# Mutating a nanobody against PurS

The target is PurS from Prochlorococcus, a subunit of the purine biosynthesis enzyme phosphoribosylformylglycinamidine synthase.

Target sequence: MDQFEVKVFIRLRPSVLDPAGEAIKSASSKLGVEGIKSLRIGKMIEVKIEGNKEGDIKEKIDILCDRLFANTVIEDFEYSIKKL

Starting binder, a 125-residue nanobody: DVQLVESGGGLVQPGGSLRLSCAASGRTVSKYTMGWFRQAPGKAREFVVAISRFGNIFDAVSLEGRFTISRDNAKNTVYLQINSLRPEDTAVYYCASIEGRRGYRVNDEDEYNYWGQGTLVTVSS

Backbone model:
């Protein structure tokens, strides 16, 4: 069995409002940090996973991204699979 | 229509540096994932580096950070800076782009819909 590292980045689409990002931007102004033009929050998920072939890993990661990691109605995702 | 044109290839000495260019038309390089691949003689095409539409940089671990991608939005051009060139870097280098999908594997050549013709880099001994 080979080991693989998967890095998944998940972000709201640019057209979708990010209330948490706006709240953090407001809080930063209260700390005296000015000049922030925009602030948006995303997720990065690191997965170590075992398998025999990259194709099998891709299938599992696609399921996780579509069903669990991302809300695909409002978020996009991208990932890489590296054999360790 | 989307077209990608690579340039800047040539003959270089080991230890040297080279910058490749990928001029795009038909789409804005900052809004799409742009990647570089290479194919050495007799070998499969392999992933080098990409800059995603999110601005994330994905690179091949085996290349040890010697390959840097950047964008010039005013020229609608993507660059590949290759440093500390080695003979094994000899290959045809391809610029490629992913059609806007909601989810994709950045380092998988099958995800890329548009490809340039390639530019040859030869590293002499």
């Amino acid at each position: 069995m080979d080991q693989f590292e998967v890095k998944v980045f998940i972000r709201l689409r640019p057209s979708v409002l990010d209330p948490a990002g706006e709240a953090i931007k407001s809080a930063s102004s209260k700390l005296g940090v000015e000049g922030i033009k925009s602030l948006r929050i995303g997720k990065m998920i690191e997965v170590k996973i075992e398998g025999n072939k990259e194709g099998d890993i891709k299938e599992k990661i696609d399921i996780l991204c579509d069903r669990l990691f991302a809300n695909t109605v409002i978020e996009d995702f991208e990932y890489s699979i590296k054999k360790l | 229509d989307v077209q990608l044109v690579e340039s800047g290839g040539g003959l270089v000495q080991p230890g040297g540096s080279l910058r490749l260019s990928c001029a795009a038309s038909g789409r804005t390089v900052s809004k799409y994932t742009m990647g570089w691949f290479r194919q050495a003689p007799g070998k499969a095409r392999e992933f080098v580096v990409a800059i995603s539409r999110f601005g994330n940089i994905f690179d091949a671990v085996s290349l040890e950070g010697r390959f840097t991608i950047s964008r010039d939005n005013a020229k609608n051009t993507v660059y590949l800076q290759i440093n500390s060139l080695r003979p094994e870097d000899t290959a045809v280098y391809y610029c490629a782009s992913i059609e806007g999908r909601r989810g994709y594997r950045v380092n998988d050549e099958d995800e890329y819909n548009y490809w340039g013709q390639g530019t040859l880099v030869t590293v002499s001994s």

All structures and binding effects here are computed, not measured. Numbering is sequential along each chain and follows no antibody scheme.

The site centres on the target strand running through D76, F77, E78, Y79, S80, I81 and K82, with F9, R11 and R13 nearby. The nanobody's CDR3 pairs with this strand through backbone hydrogen bonds, while CDR2 covers the side chains around target E78.

## 1. R102->D

Binder R102, in CDR3, makes a backbone hydrogen bond with target F77 and rests against the similarly positive target R13. Against the starting design, R102->D is predicted to give a poorer binder.

The aspartate keeps the backbone bond and forms a salt bridge with R13, but also sits near target D76. That new repulsion may outweigh the attraction. Arginine stays.

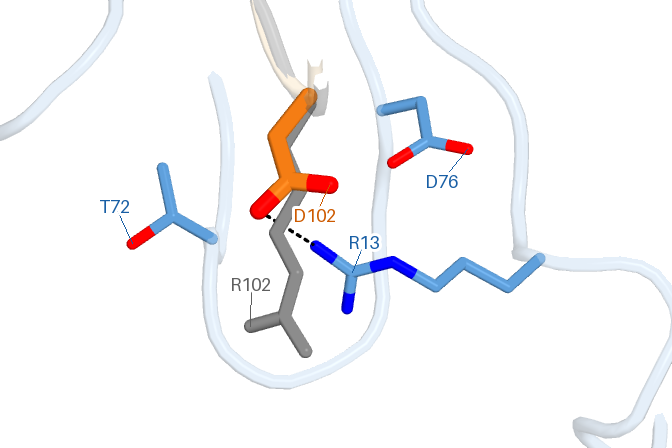
R102->D beside target R13, T72 and D76, with the old side chain gray, the new one orange and target residues blue. The close-ups each come from a single predicted structure, whose polar contacts are dashed; the text counts only contacts that most of the models share.

## 2. G103->P

Binder G103, in CDR3, only grazes target F77. Here G103->P sharply lowers predicted binding.

The candidate has no reliably modelled placement on the target, so its contacts cannot be read. Proline restricts the backbone and may prevent the neighbouring residues from pairing with the target strand.

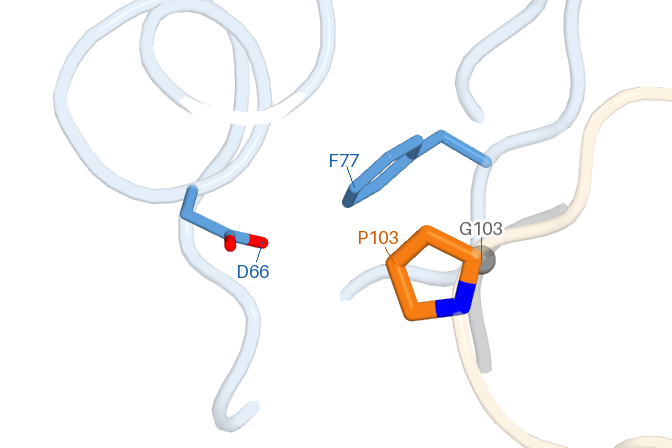
G103->P with target D66 and F77.

## 3. F54->W

Binder F54, in CDR2, lies against target R11, D76 and E78. I'd call F54->W a predicted winner for binding the target.

Tryptophan keeps those contacts and adds target F9, I10 and F77. Its larger ring system probably covers more of the surface spanning the two strands. This candidate becomes the best design so far.

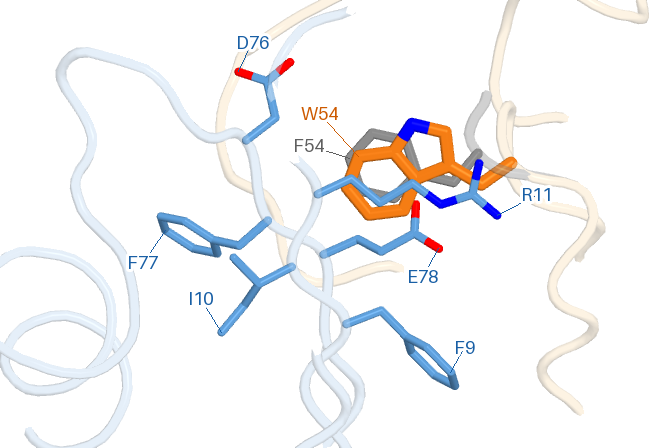
F54->W among target F9, I10, R11, D76, F77 and E78.

## 4. G100->Y

Binder G100, in CDR3, has no lasting contact with the target. Modelled binding after G100->Y is stronger.

The tyrosine hydrogen-bonds to target R13 and D76 and leans on D76, a new foothold that likely explains the gain. Among other shifts, binder R53 moves its salt bridge from target D76 to E78 and bonds to the backbone of target F77, while binder Y104 loses its hydrogen bond to E78. Y100 is carried forward with W54.

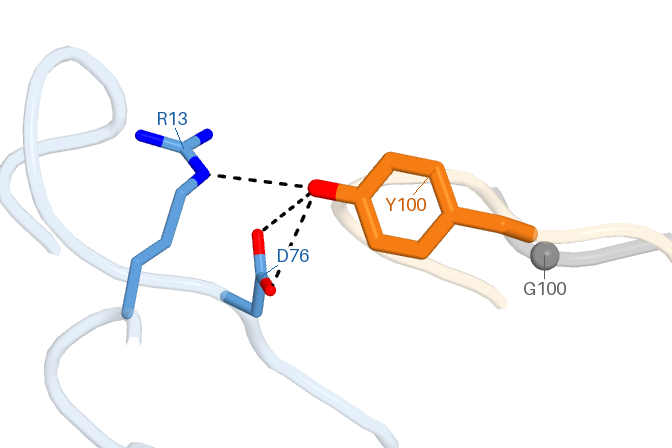
G100->Y with target R13 and D76.

## 5. V106->I

Binder V106, in CDR3, touches target E78 and pairs backbone to backbone with target Y79. Consider V106->I, which is expected to worsen binding.

Isoleucine makes the same contacts, so they do not explain the loss. There may be little room for its extra carbon. Valine stays.

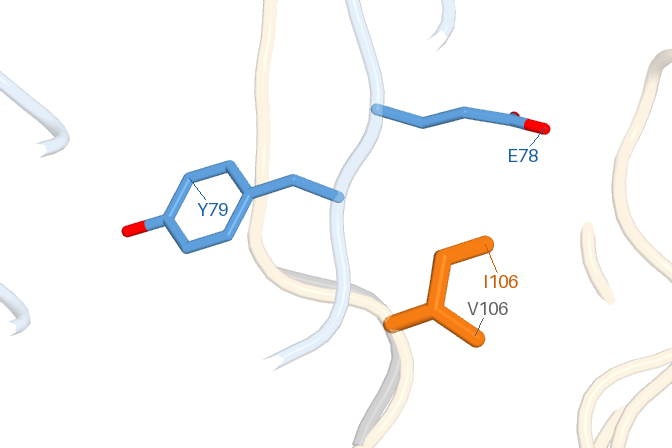
V106->I beside target E78 and Y79.

## 6. W54->L

Binder W54 now covers target F9, R11, D76, F77 and E78. Against the best design so far, W54->L is predicted to leave a poorer binder.

Leucine touches only R11 and E78, with a backbone hydrogen bond to R11, and binder R53 returns to target D76. Together with the phenylalanine result, this suggests that the patch rewards a broad, flat side chain.

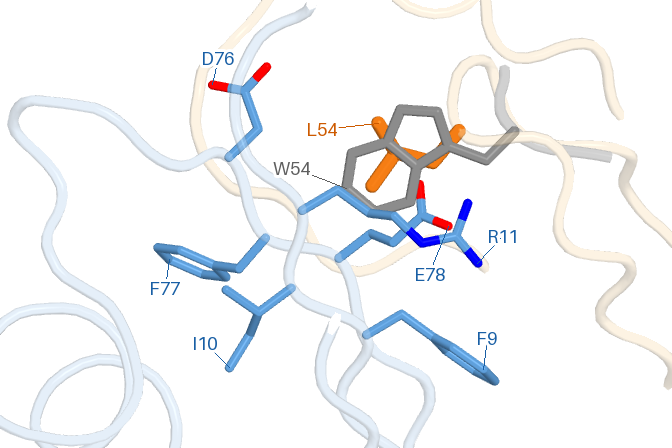
W54->L among target F9, I10, R11, D76, F77 and E78.

## 7. S52->D

Binder S52, in CDR2, hydrogen-bonds to target E78. Here S52->D lowers computed binding.

The aspartate presses a negative charge against E78, and binder N56 and F58 also lose their contacts with that glutamate. Replacing a hydroxyl donor with a carboxylate probably unsettles the whole cluster. Serine is kept.

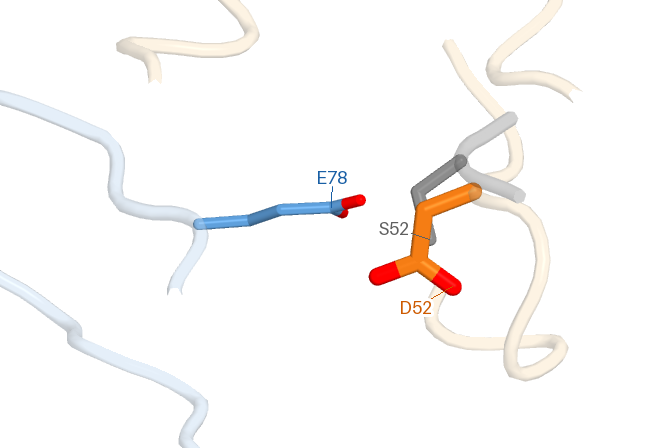
S52->D next to target E78.

## 8. G103->Y

This candidate puts an aromatic ring at binder G103, which scarcely reaches target F77. On the prediction, I'd call G103->Y a loser for binding by a wide margin.

Tyrosine does lie against F77, but binder R53 trades target F77 and E78 for D76, and binder R105 leaves target K58. The loop may have to distort to fit the ring.

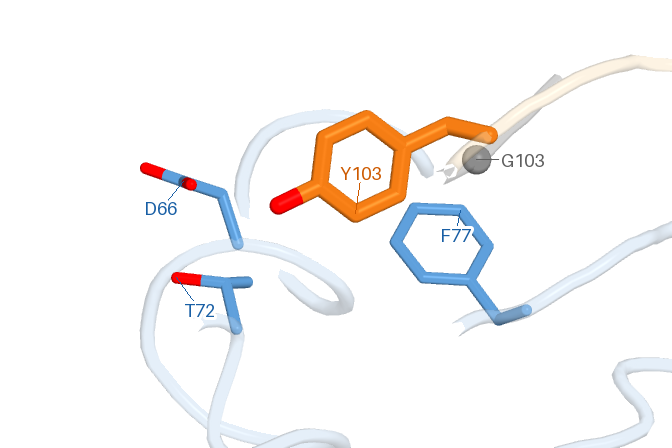
G103->Y with target D66, T72 and F77.

## 9. G103->V

Valine is a smaller, branched replacement for binder G103 and its faint contact with target F77. Predicted binding after G103->V is much weaker.

Valine reaches target C65, F77 and Y79, yet binder R53 and R105 shift as they do with tyrosine. Since even a modest side chain is costly, the position may depend on glycine's minimal size or backbone freedom.

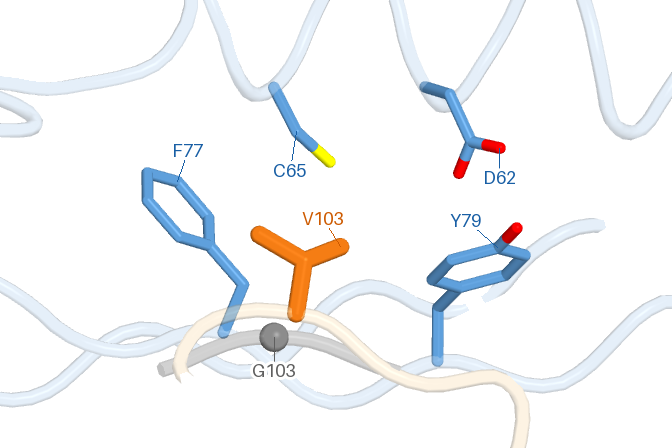
G103->V among target D62, C65, F77 and Y79.

## 10. Y104->L

Binder Y104, in CDR3, pairs its backbone with those of target F77 and Y79. The mutation to consider is Y104->L, which tends to worsen binding in the model.

Leucine preserves the pairing and touches target E78, but binder R53 goes back to target D76 and binder R105 loses target K58. The aromatic ring may help hold the surrounding loops in place.

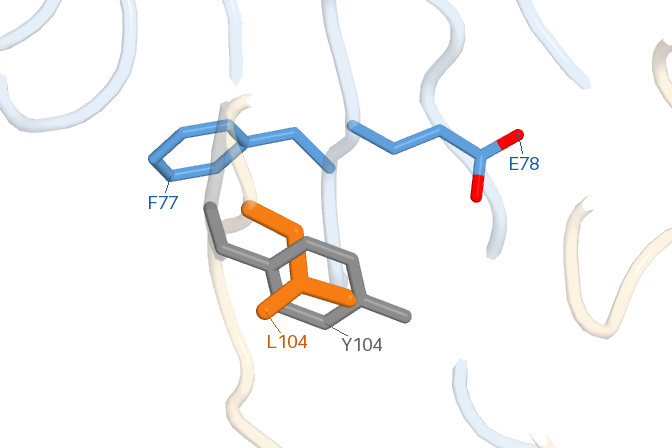
Y104->L beside target F77 and E78.

## 11. F58->Y

Binder F58, in CDR2, sits on target F9, E78 and S80. Compared with the best design so far, F58->Y is predicted to leave binding about the same.

Tyrosine retains these contacts and adds a hydrogen bond to E78. That bond may only repay the cost of taking water away from the polar groups. The mutation is not carried forward.

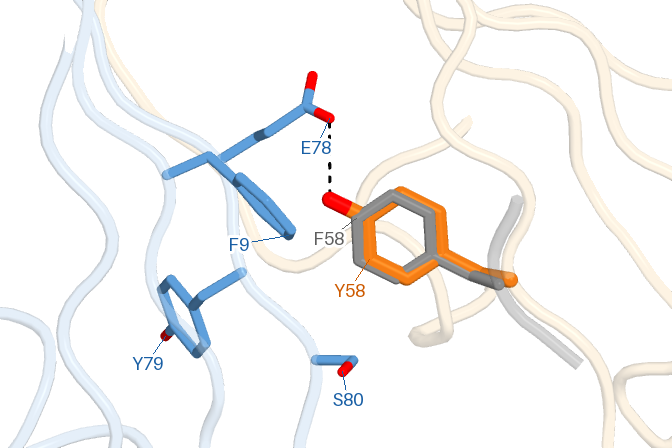
F58->Y with target F9, E78, Y79 and S80.

## 12. R102->Q

Binder R102 now rests on target T72 and still shares a backbone bond with target F77. Here R102->Q keeps predicted binding roughly steady.

Glutamine makes the same contacts. A positive charge therefore seems dispensable, although the aspartate candidate suggests that a negative one is unwelcome near target D76. Arginine remains.

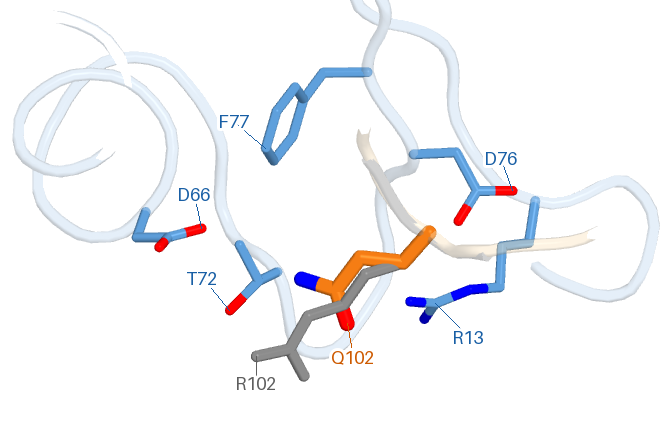
R102->Q among target R13, D66, T72, D76 and F77.

## 13. G103->M

A long, flexible side chain replaces binder G103, which just brushes target F77. I'd call G103->M a predicted loser for binding.

Methionine contacts target D62, C65, F77 and Y79, but binder R53 and R105 lose the same partners as with tyrosine and valine. Its flexibility may explain why the penalty is milder than for the other replacements. Glycine stays.

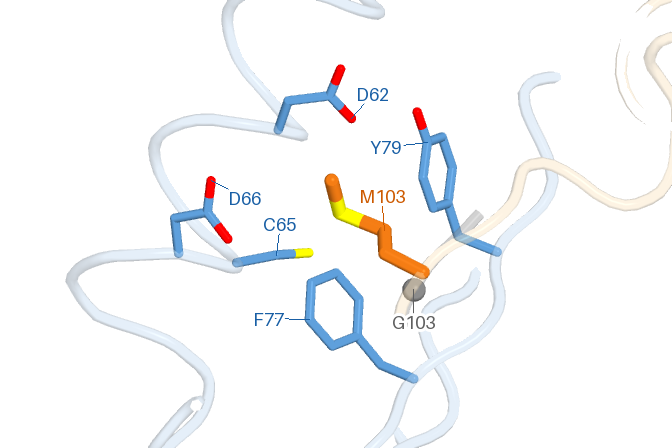
G103->M with target D62, C65, D66, F77 and Y79.

## 14. F58->Q

This mutation swaps the ring of binder F58, lying over target F9, E78 and S80, for an amide. Computed binding after F58->Q is weaker.

Glutamine touches and hydrogen-bonds to S80 but gives up F9 and E78. Because tyrosine is tolerated, aromatic coverage seems to be what matters here.

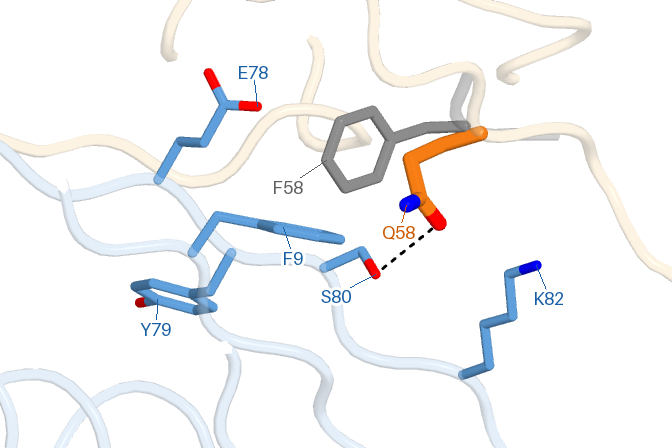
F58->Q among target F9, E78, Y79, S80 and K82.

## 15. Y100->E

Binder Y100 hydrogen-bonds to target R13 and D76 and lies against the latter. Consider Y100->E, which is expected to weaken binding.

Glutamate finds no stable partner on the target, and binder V106 loses touch with target E78. The acid probably lacks tyrosine's reach, and D76 may repel it despite the nearby R13.

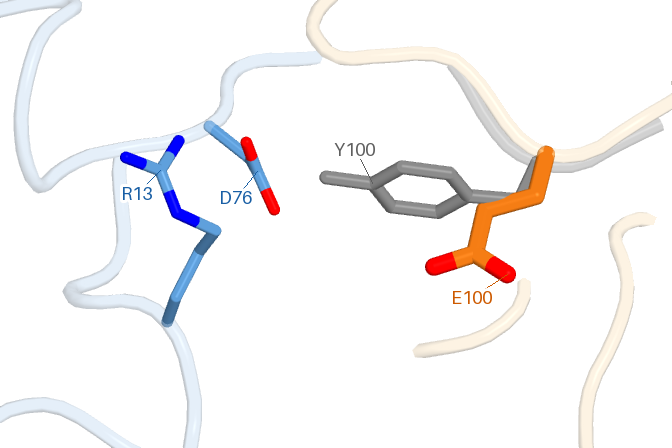
Y100->E with target R13 and D76.

## 16. V106->T

Threonine is a polar residue shaped much like binder V106, which contacts target E78 and the backbone of target Y79. Against the best design so far, V106->T is predicted to make a poorer binder.

It keeps the pairing and adds a hydrogen bond to the Y79 backbone, but no longer rests on E78, and binder R53 reverts to target D76. With isoleucine also disfavoured, both valine's size and its nonpolar surface appear to count.

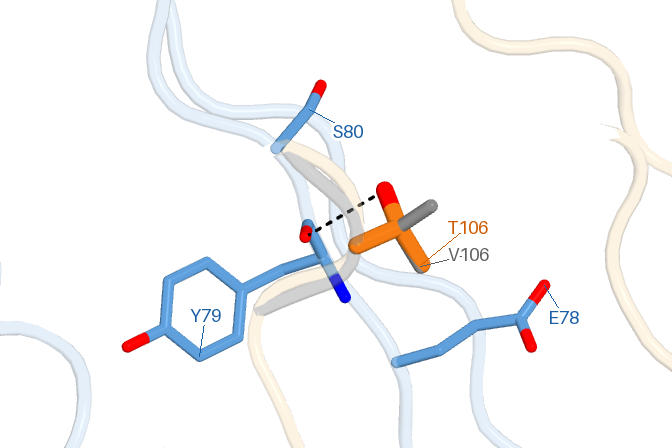
V106->T beside target E78, Y79 and S80.

## 17. R105->Q

Binder R105, in CDR3, forms a salt bridge with target E54 and lies along target E54, K58, Y79 and I81. Here R105->Q raises predicted binding.

Glutamine stays against Y79 and I81 and hydrogen-bonds to both E54 and K58 on the target helix. Binder D108 also gains a salt bridge with K58. A neutral amide probably suits this mixed-charge patch better than arginine, which attracts the glutamate but repels the lysine. Q105 joins W54 and Y100 in the best design so far.

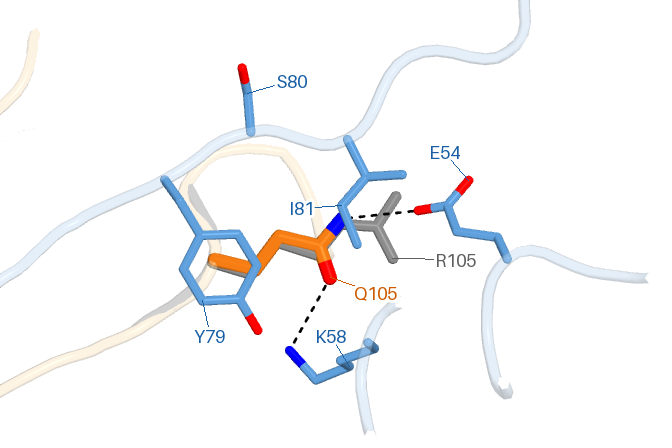
R105->Q among target E54, K58, Y79, S80 and I81.

## 18. Y104->G

This candidate removes the side chain of binder Y104, whose backbone bonds to target F77 and Y79. Modelled binding after Y104->G is weaker.

The backbone bonds survive, but binder R53 switches to target D76, binder Y100 stops resting on D76, and binder R102 moves against the positive target R13. As with leucine, the ring's contribution looks indirect, perhaps organising its neighbours. Tyrosine stays.

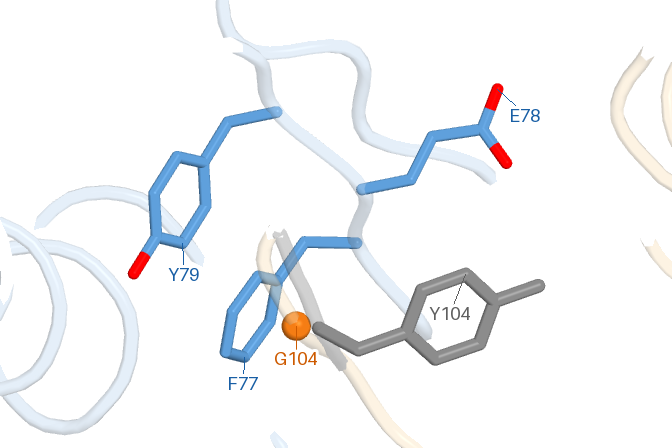
Y104->G with target F77, E78 and Y79.

## The resulting design

The best design overall carries F54->W, G100->Y and R105->Q. It is predicted to bind far better than the starting nanobody, and its interface is modelled with confidence.

Final sequence: DVQLVESGGGLVQPGGSLRLSCAASGRTVSKYTMGWFRQAPGKAREFVVAISRWGNIFDAVSLEGRFTISRDNAKNTVYLQINSLRPEDTAVYYCASIEYRRGYQVNDEDEYNYWGQGTLVTVSS

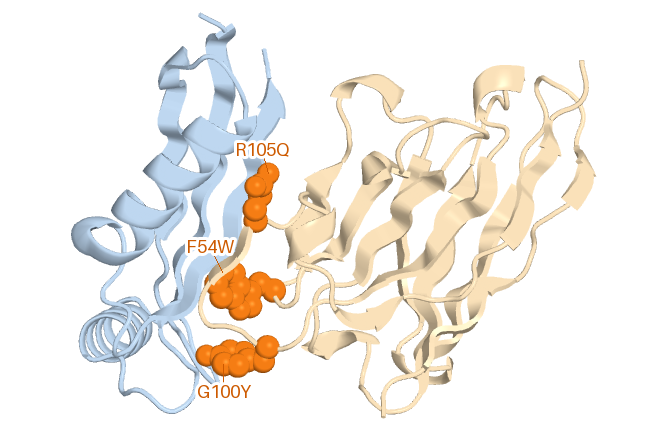
The whole final complex, with the target pale blue, the binder pale orange and the side chains changed by F54->W, G100->Y and R105->Q as orange spheres.

## What PurS wants from a binder

The predictions favour a CDR3 that follows the target strand, with binder positions 102, 104 and 106 pairing with the backbone of target F77 and Y79, and binder N107 bonding to that of target I81. Within this stretch they prefer glycine at 103, tyrosine at 104 and valine at 106, while 102 accepts arginine or glutamine.

In CDR2, they favour a small hydrogen-bond donor at 52 facing target E78, a broad tryptophan at 54, and phenylalanine or tyrosine at 58. Where the target sets opposite charges side by side, neutral hydrogen-bonding residues do best: binder Y100 by target R13 and D76, and binder Q105 by target E54 and K58.

The predictions argue against acids at binder 52, 100 and 102, near target E78 and D76, and against removing the rings at binder 54, 58, 100 and 104. They also disfavour every side chain tried at binder 103, even those that touch more of the target than glycine does.